# Side-chain replacements in a minibinder against a head decoration protein

The target was a head decoration protein from an unclassified Anaerocolumna, possibly a single domain of it: MAEVLFHKESEFTPDSLIVSTKIGLITKGAKLAPKQGILKRGSLIGKAADSLYYLTGTKVSDVPTGVTGVLTDDTDTGEATATDPVVTTQYITGDFNRDALYVHETVNLEDYEDELRKLGIFMQNTIN

The starting binder had 65 residues: SNISIRVEFEEHGGKRYALVYVTDEETDDEFVFIFGVEDDDTDEQIINRIQQAIVLLIKLLKESQ

The predicted pose of the binder on its target:
């Protein structure tokens, strides 16, 4: 748990995900569906009707998956032959660098901003 | 249900953090609140923040069930 928060913070990186810890961060478990490949730290994820988590925008039974949080760590969910879900964690509130957030290629990150704000997840423009 | 509470302190990159864990031992549901701790924070300020975190996390845990 704690190692996930600090993976990028303990090593210099220009794409730091977490902008501020002033408002505090809350994490919650998430069980990722298999067959999604490697999902990056900073991916928006949400819970589908099958109770498993997918990269936001992924269609599950023709329904694009919404957003519940931000994936805390790079997670390998496997390729087409993977059958087992992978337990990981998500940030359910926090203040994040917009340039380090990811969604499924078929949707646009900006379309989720109002929903994220209602969850307590804030996308910020980080000026280098 | 059977709830456990744990508090840890960690340092990363010269910054100190408090981590407050609240776990439902029956379901293994767990929430963690993480906040930065400054050198000039008093023990009372830190303890108050931990207490507020515990209250919040217990509410979140109950709402998730």
């Amino acid at each position: 748990m704690a190692e996930v928060l600090f993976h990028k913070e303990s090593e210099f990186t220009p794409d730091s995900l977490i902008v501020s810890t002033k408002i505090g961060l809350i994490t919650k478990g998430a069980k990722l569906a298999p067959k999604q490949g490697i999902l990056k730290r900073g991916s928006l994820i949400g819970k589908a009707a099958d109770s498993l988590y997918y990269l936001t925008g992924t269609k599950v039974s023709d329904v694009p998956t919404g957003v519940t949080g931000v994936l805390t760590d790079d997670t390998d969910t496997g390729e087409a032959t993977a059958t087992d879900p992978v337990v990981t964690t998500q940030y359910i509130t926090g203040d994040f660098n917009r340039d380090a957030l990811y969604v499924h290629e078929t949707v646009n990150l900006e379309d989720y901003e109002d929903e994220l704000r209602k969850l307590g997840i804030f996308m910020q423009n980080t000026i280098n | 249900s059977n709830i456990s509470i744990r508090v840890e302190f960690e340092e990363h990159g010269g910054k100190r953090y408090a981590l407050v864990y609240v776990t439902d031992e029956e379901t293994d549901d767990e929430f963690v609140f993480i906040f930065g701790v400054e050198d000039d924070d008093t023990d009372e300020q830190i303890i108050n923040r931990i207490q507020q975190a515990i209250v919040l996390l217990i509410k979140l845990l109950k709402e998730s069930q």

The site comprised the target's Thr21–Gly24 loop, its Leu25–Gly29 strand and nearby Ile92. The binder's third strand paired with the target strand through backbone hydrogen bonds, while its helix covered target Ile26.

All structures and binding outcomes were computed rather than measured. Each variant was compared with the parent sequence, the best binder up to that point, and every replacement was in the binder.

## Phe33 to Tyr and Gly36 to Tyr

In the third strand, Phe33 rested against target Gly24 and Ile26, and Gly36 grazed target Thr21. Under these replacements, predicted affinity moved downward. No reliable binding arrangement emerged, leaving the cause unclear.

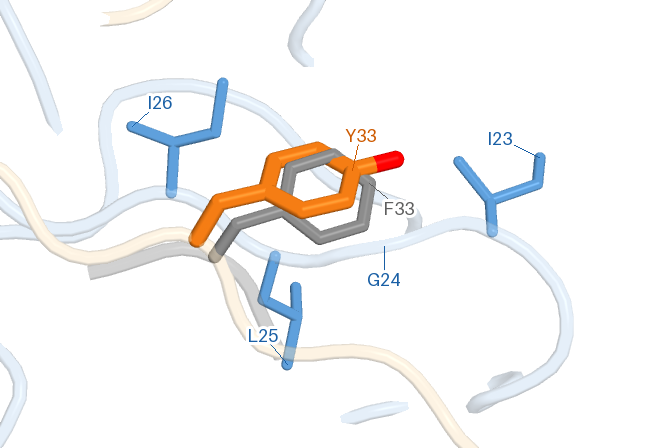
Phe33 to Tyr near target Ile23–Ile26, with the old side chain gray, the new one orange and target residues blue. Dashes in these pictures mark polar contacts in a single prediction; the discussion ignores those that don't recur across predictions.

## Tyr17 to Gln and Leu19 to Ile

In the second strand, Tyr17 touched target Thr21, while Leu19 had no lasting target contact. I'd call this pair a predicted loser for binding. Its placement was uncertain, and polar glutamine may have been a poor substitute for the ring.

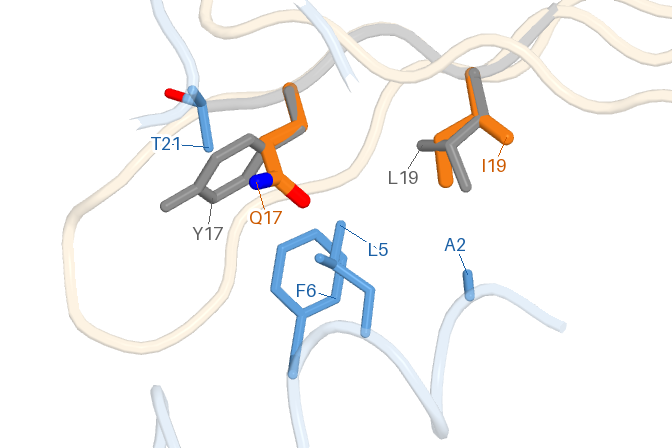
Tyr17 to Gln and Leu19 to Ile, overlaid on the parent's pose, near target Ala2, Leu5, Phe6 and Thr21.

## Phe31 to Thr and Leu56 to Ala

Strand residue Phe31 lay against target Lys28 and Ile92, and helical Leu56 against target Ile26. Modelled binding worsened. The complex was poorly defined, plausibly because both replacements removed hydrophobic surface.

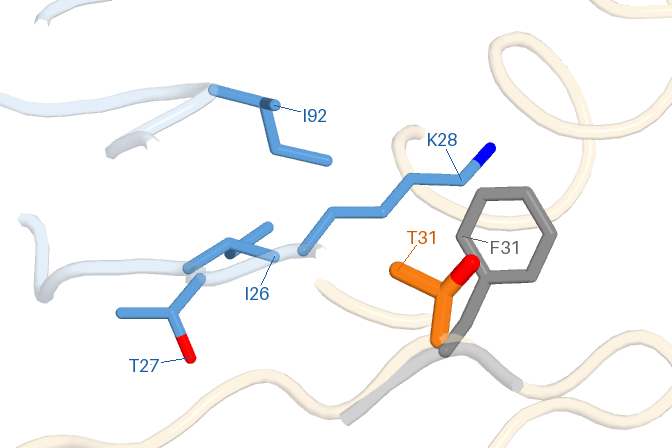
Phe31 to Thr near target Ile26, Thr27, Lys28 and Ile92.

## Glu30 to Asn and Ile34 to Val

Glu30 skimmed target Thr27–Gly29. Ile34 touched target Leu5 and paired its backbone with target Leu25. The variant was predicted to associate less readily than its parent. It found no convincing position, though shorter valine may have reached the target less well.

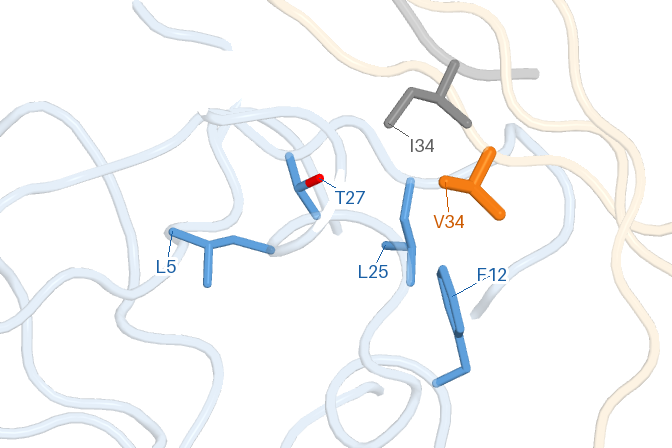
Ile34 to Val near target Leu5, Phe12, Leu25 and Thr27.

## Phe33 to Tyr and Phe35 to Tyr

Phe33 covered target Gly24 and Ile26, while Phe35 only brushed target Thr21 and Gly24. Predicted affinity moved upward, and this variant became the parent sequence.

Both tyrosines kept those contacts, but the binder shifted, bringing its His12 against target Glu9 and its Tyr17 against target Thr13. The repositioning may have helped. Tyr33 was evidently tolerable, so its earlier setback probably depended on the accompanying replacement.

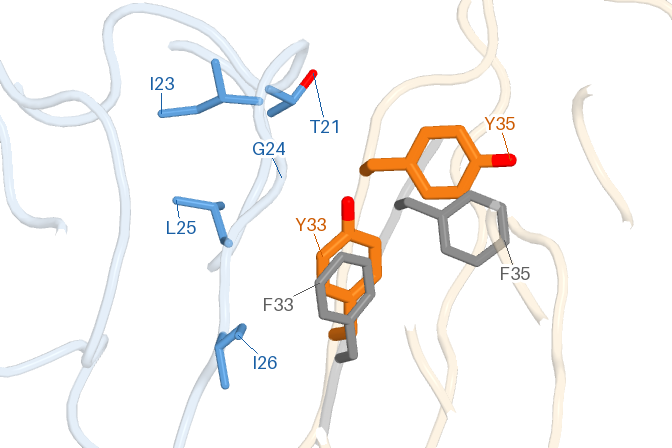
Phe33 to Tyr and Phe35 to Tyr near target Thr21 and Ile23–Ile26.

## Tyr17 to Met and Ser64 to Glu

Tyr17 now touched target Phe12, Thr13 and Thr21, and helical Ser64 just reached target Lys28. I'd call this pair a predicted winner, and both were carried forward.

Met17 retained target Phe12 and Thr21, although binder His12 lost target Glu9. Glu64 leaned against target Lys28 and formed a salt bridge with it. That pairing of opposite charges was a plausible, though unisolated, source of the gain.

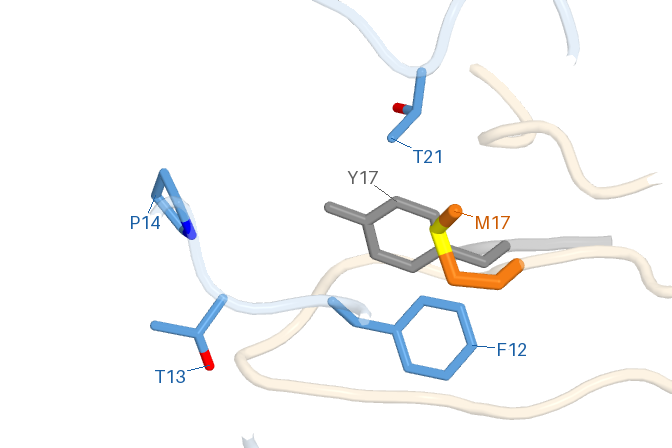
Tyr17 to Met near target Phe12, Thr13, Pro14 and Thr21.

## Leu56 to Asp and Leu57 to Trp

Both helical leucines pressed against target Ile26. Computed binding worsened sharply, with no dependable pose. Aspartate is costly to bury beside a hydrocarbon side chain, and tryptophan may have crowded the patch.

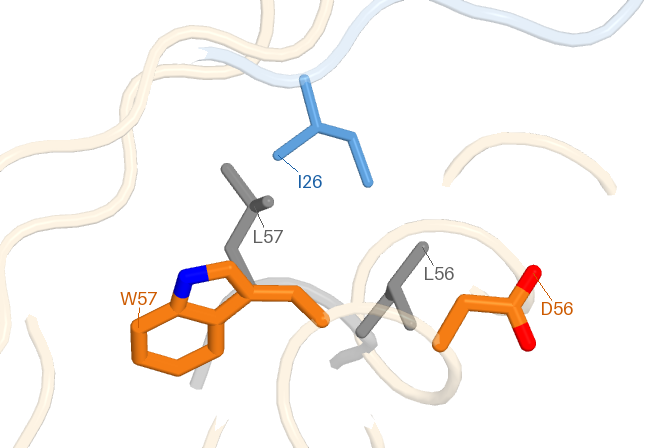
Leu56 to Asp and Leu57 to Trp near target Ile26.

## Glu30 to Asp and Leu60 to Trp

Glu30 lightly touched target Thr27–Gly29, and helical Leu60 met target Ile26. The variant was expected to associate far less readily than its parent. Its docking was uncertain. Excess bulk beside target Ile26 seemed the likelier cause, though the shortened acid could have contributed.

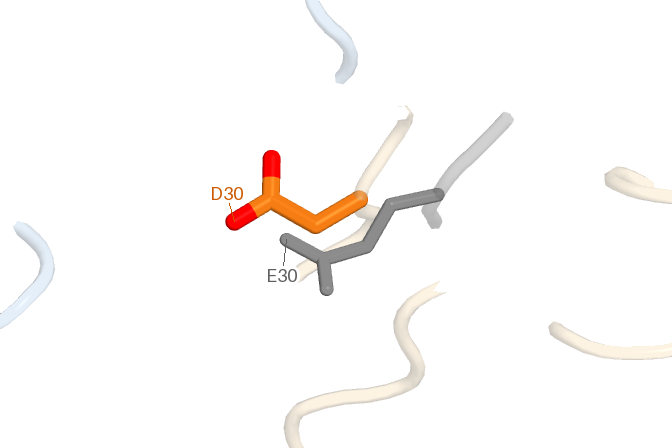
Glu30 to Asp, with no target residue close enough to draw.

## His12 to Arg and Met17 to Tyr

His12, in the first strand, touched target Phe12, while Met17 touched target Phe12 and Thr21. Predicted affinity moved downward.

Arg12 reached target Glu9, Phe12 and Thr13, forming a salt bridge with the glutamate, and Tyr17 regained target Thr13. However, binder Leu56 lost target Ile26. The peripheral gains may have come at the expense of central packing.

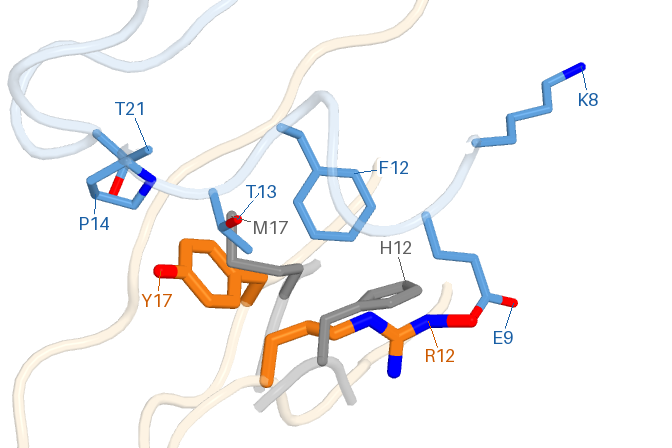
His12 to Arg and Met17 to Tyr near target Lys8, Glu9, Phe12–Pro14 and Thr21.

## His12 to Leu and Tyr33 to Asn

His12 rested on target Phe12, and Tyr33 on target Gly24 and Ile26. I'd call this pair a heavy loser for predicted binding.

Leu12 met target Phe6 and Lys8 instead. Asn33 kept target Ile26 and hydrogen-bonded to the backbone of target Leu25, but left target Gly24. Binder Gly36 and Arg49 lost their hydrogen bonds to the backbone of target Thr21 and Lys22, respectively. Removing the ring may have loosened the hold on this loop.

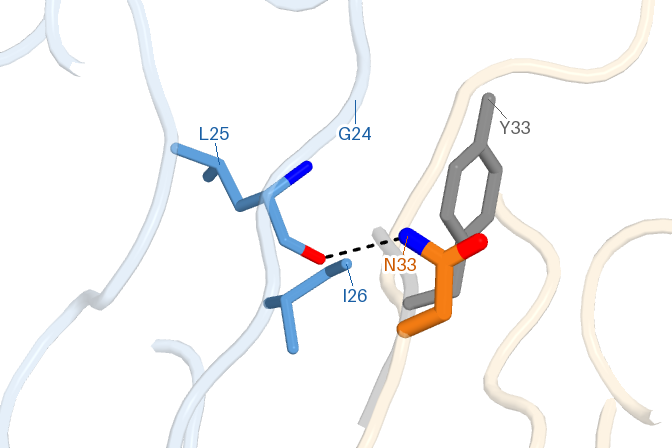
Tyr33 to Asn near target Gly24, Leu25 and Ile26.

## Asp28 to Gly and Ile47 to Arg

Neither Asp28 in the third strand nor Ile47 in the helix touched the target consistently. Modelled binding improved, and both replacements entered the parent sequence. The new residues also lacked lasting target contacts, so the interface offered no explanation.

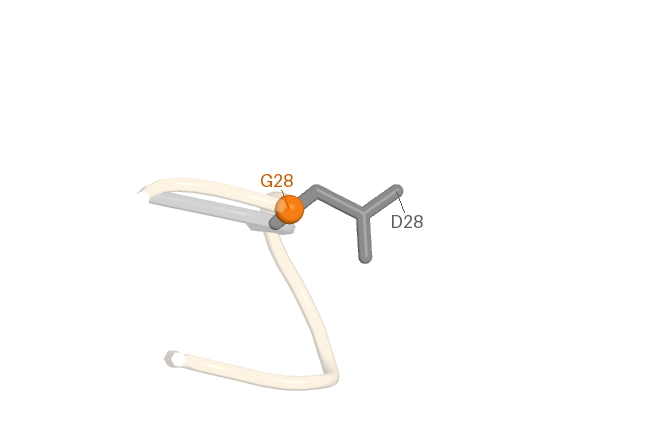
Asp28 to Gly, with no target residue within drawing range.

## Phe31 to Met and Tyr35 to Phe

Phe31 spanned target Lys28 and Ile92, while Tyr35 grazed target Thr21 and Gly24. The variant was predicted to associate less readily than its parent.

Phe35 made the same faint contacts, but Met31 lost target Ile92, and binder Leu60 lost target Ile26. As with threonine earlier, position 31 may have needed a broad ring to span both neighbors.

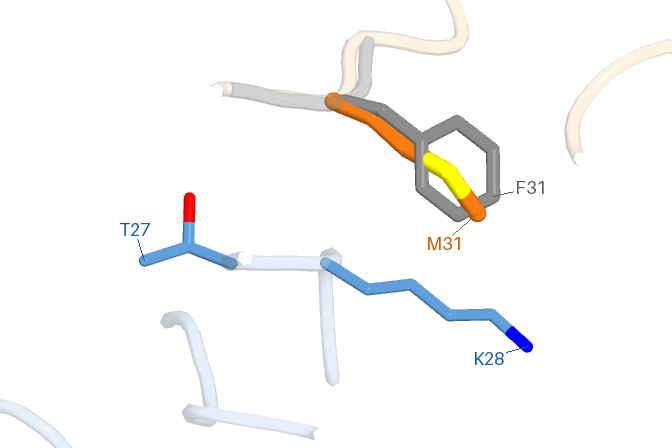
Phe31 to Met near target Thr27 and Lys28, with the old binder overlaid on the new pose.

## Met17 to Gln and Arg49 to Gln

Met17 touched target Thr21, and helical Arg49 hydrogen-bonded to the backbone of target Lys22. Predicted affinity moved steeply downward, and the binder had no settled placement. Shorter, neutral glutamine may have failed to replace arginine's bond, although Gln17 had also appeared in an earlier setback.

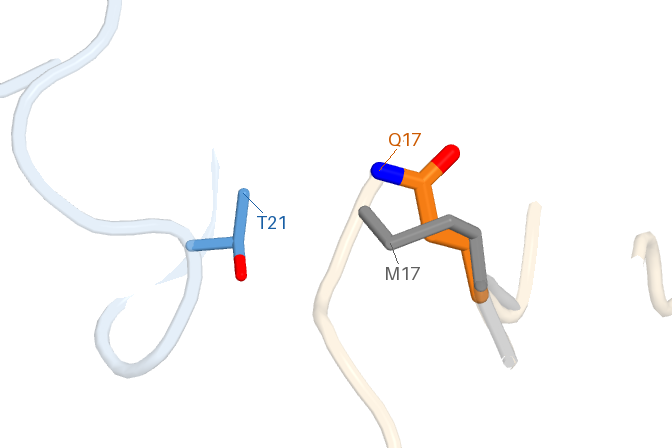
Met17 to Gln near target Thr21, overlaid on the parent's pose.

## Lys15 to Arg and Gly36 to Tyr

Lys15, in the second strand, brushed target Thr21, with which Gly36 now shared a backbone hydrogen bond. I'd call this pair a predicted winner, and it became the parent sequence.

Arg15 made no lasting target contact, whereas Tyr36 lay against target Thr21 and bonded to it through its own backbone. As the binder shifted, its Ile34 settled against target Leu25, its Arg49 gained a bond to the target's Thr21 backbone, and its Met17 left that threonine. Tyr36 had fared poorly in the starting design, so any benefit probably depended on the other accumulated replacements.

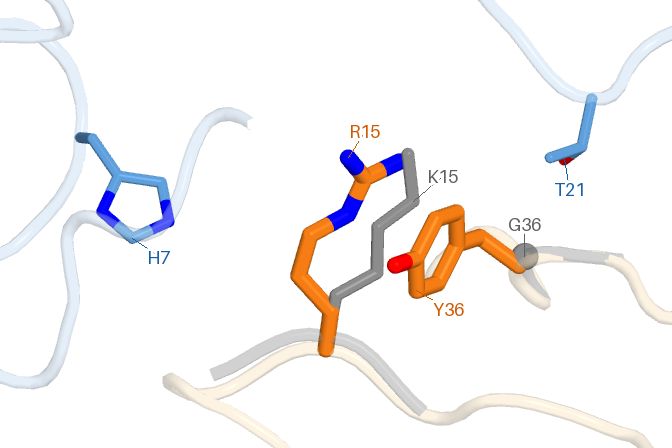
Lys15 to Arg and Gly36 to Tyr near target His7 and Thr21, with the old binder overlaid on the new pose.

## Arg49 to Gly and Glu64 to Phe

Arg49 bonded to the backbone of target Thr21 and Lys22, and Glu64 formed a salt bridge with target Lys28. Computed binding worsened greatly, without a credible pose. Neither new residue could supply those polar links, and glycine may also have weakened the helix.

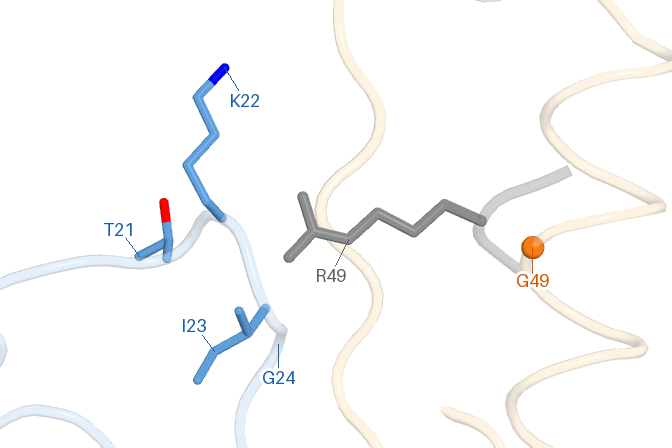
Arg49 to Gly near target Thr21–Gly24.

## His12 to Ala and Val37 to Ile

Neither His12 nor loop residue Val37 had a persistent target contact. The variant was expected to associate far less readily than its parent.

Ala12 grazed target Phe12, and Ile37 stayed clear. The binder shifted, so that its Arg15 hydrogen-bonded to target Thr21 and its Glu64 leaned on target Lys28. Its Tyr36 and Arg49 lost their hydrogen bonds to that threonine, which may explain the decline.

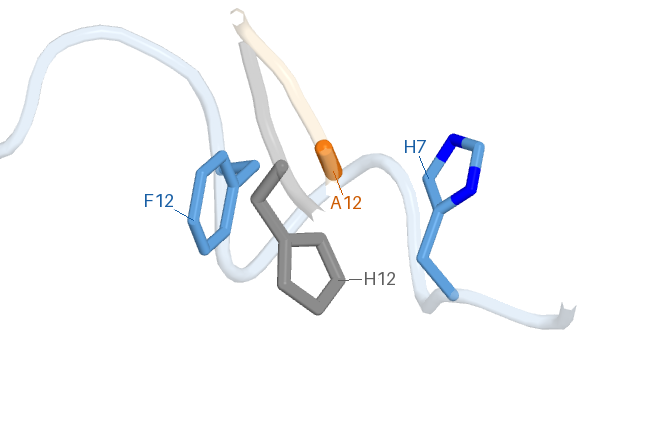
His12 to Ala near target His7 and Phe12, with the old binder overlaid on the new pose.

## The final design

The best design carried Arg15, Met17, Gly28, Tyr33, Tyr35, Tyr36, Arg47 and Glu64. It had a confidently modelled interface and was predicted to bind far better than the start: SNISIRVEFEEHGGRRMALVYVTDEETGDEFVYIYYVEDDDTDEQIRNRIQQAIVLLIKLLKEEQ

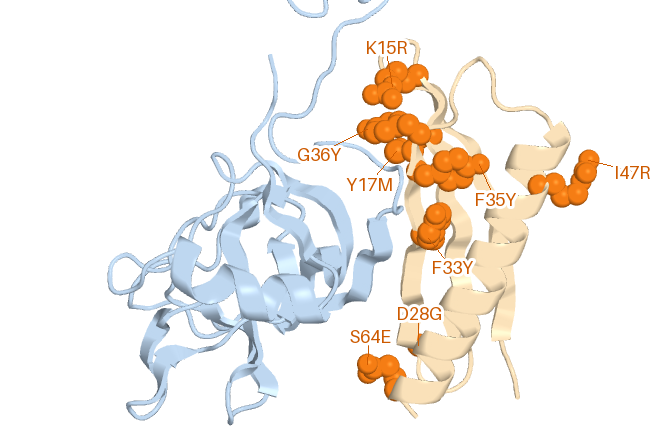
The final complex, with the target pale blue, the binder pale orange and the changed side chains as orange spheres.

## What the target wanted from a binder

The predictions favored strand pairing between binder Val32 and Ile34 and target Thr27 and Leu25, respectively. Around it, they favored aromatic rings at binder position 31, against target Lys28 and Ile92, and at position 33, against target Gly24 and Ile26. Binder leucines 56, 57 and 60 completed the hydrophobic cover over target Ile26.

At the edges, they favored binder Tyr36 against target Thr21 in the later designs, Arg49 bonding to the target's loop backbone, and Glu64 opposite target Lys28.

Because replacements came in pairs, individual preferences remained inferences. The predictions argued against shrinking, charging or enlarging the leucines, removing either central ring, replacing binder His12 or Arg49, and trading central contacts for peripheral ones.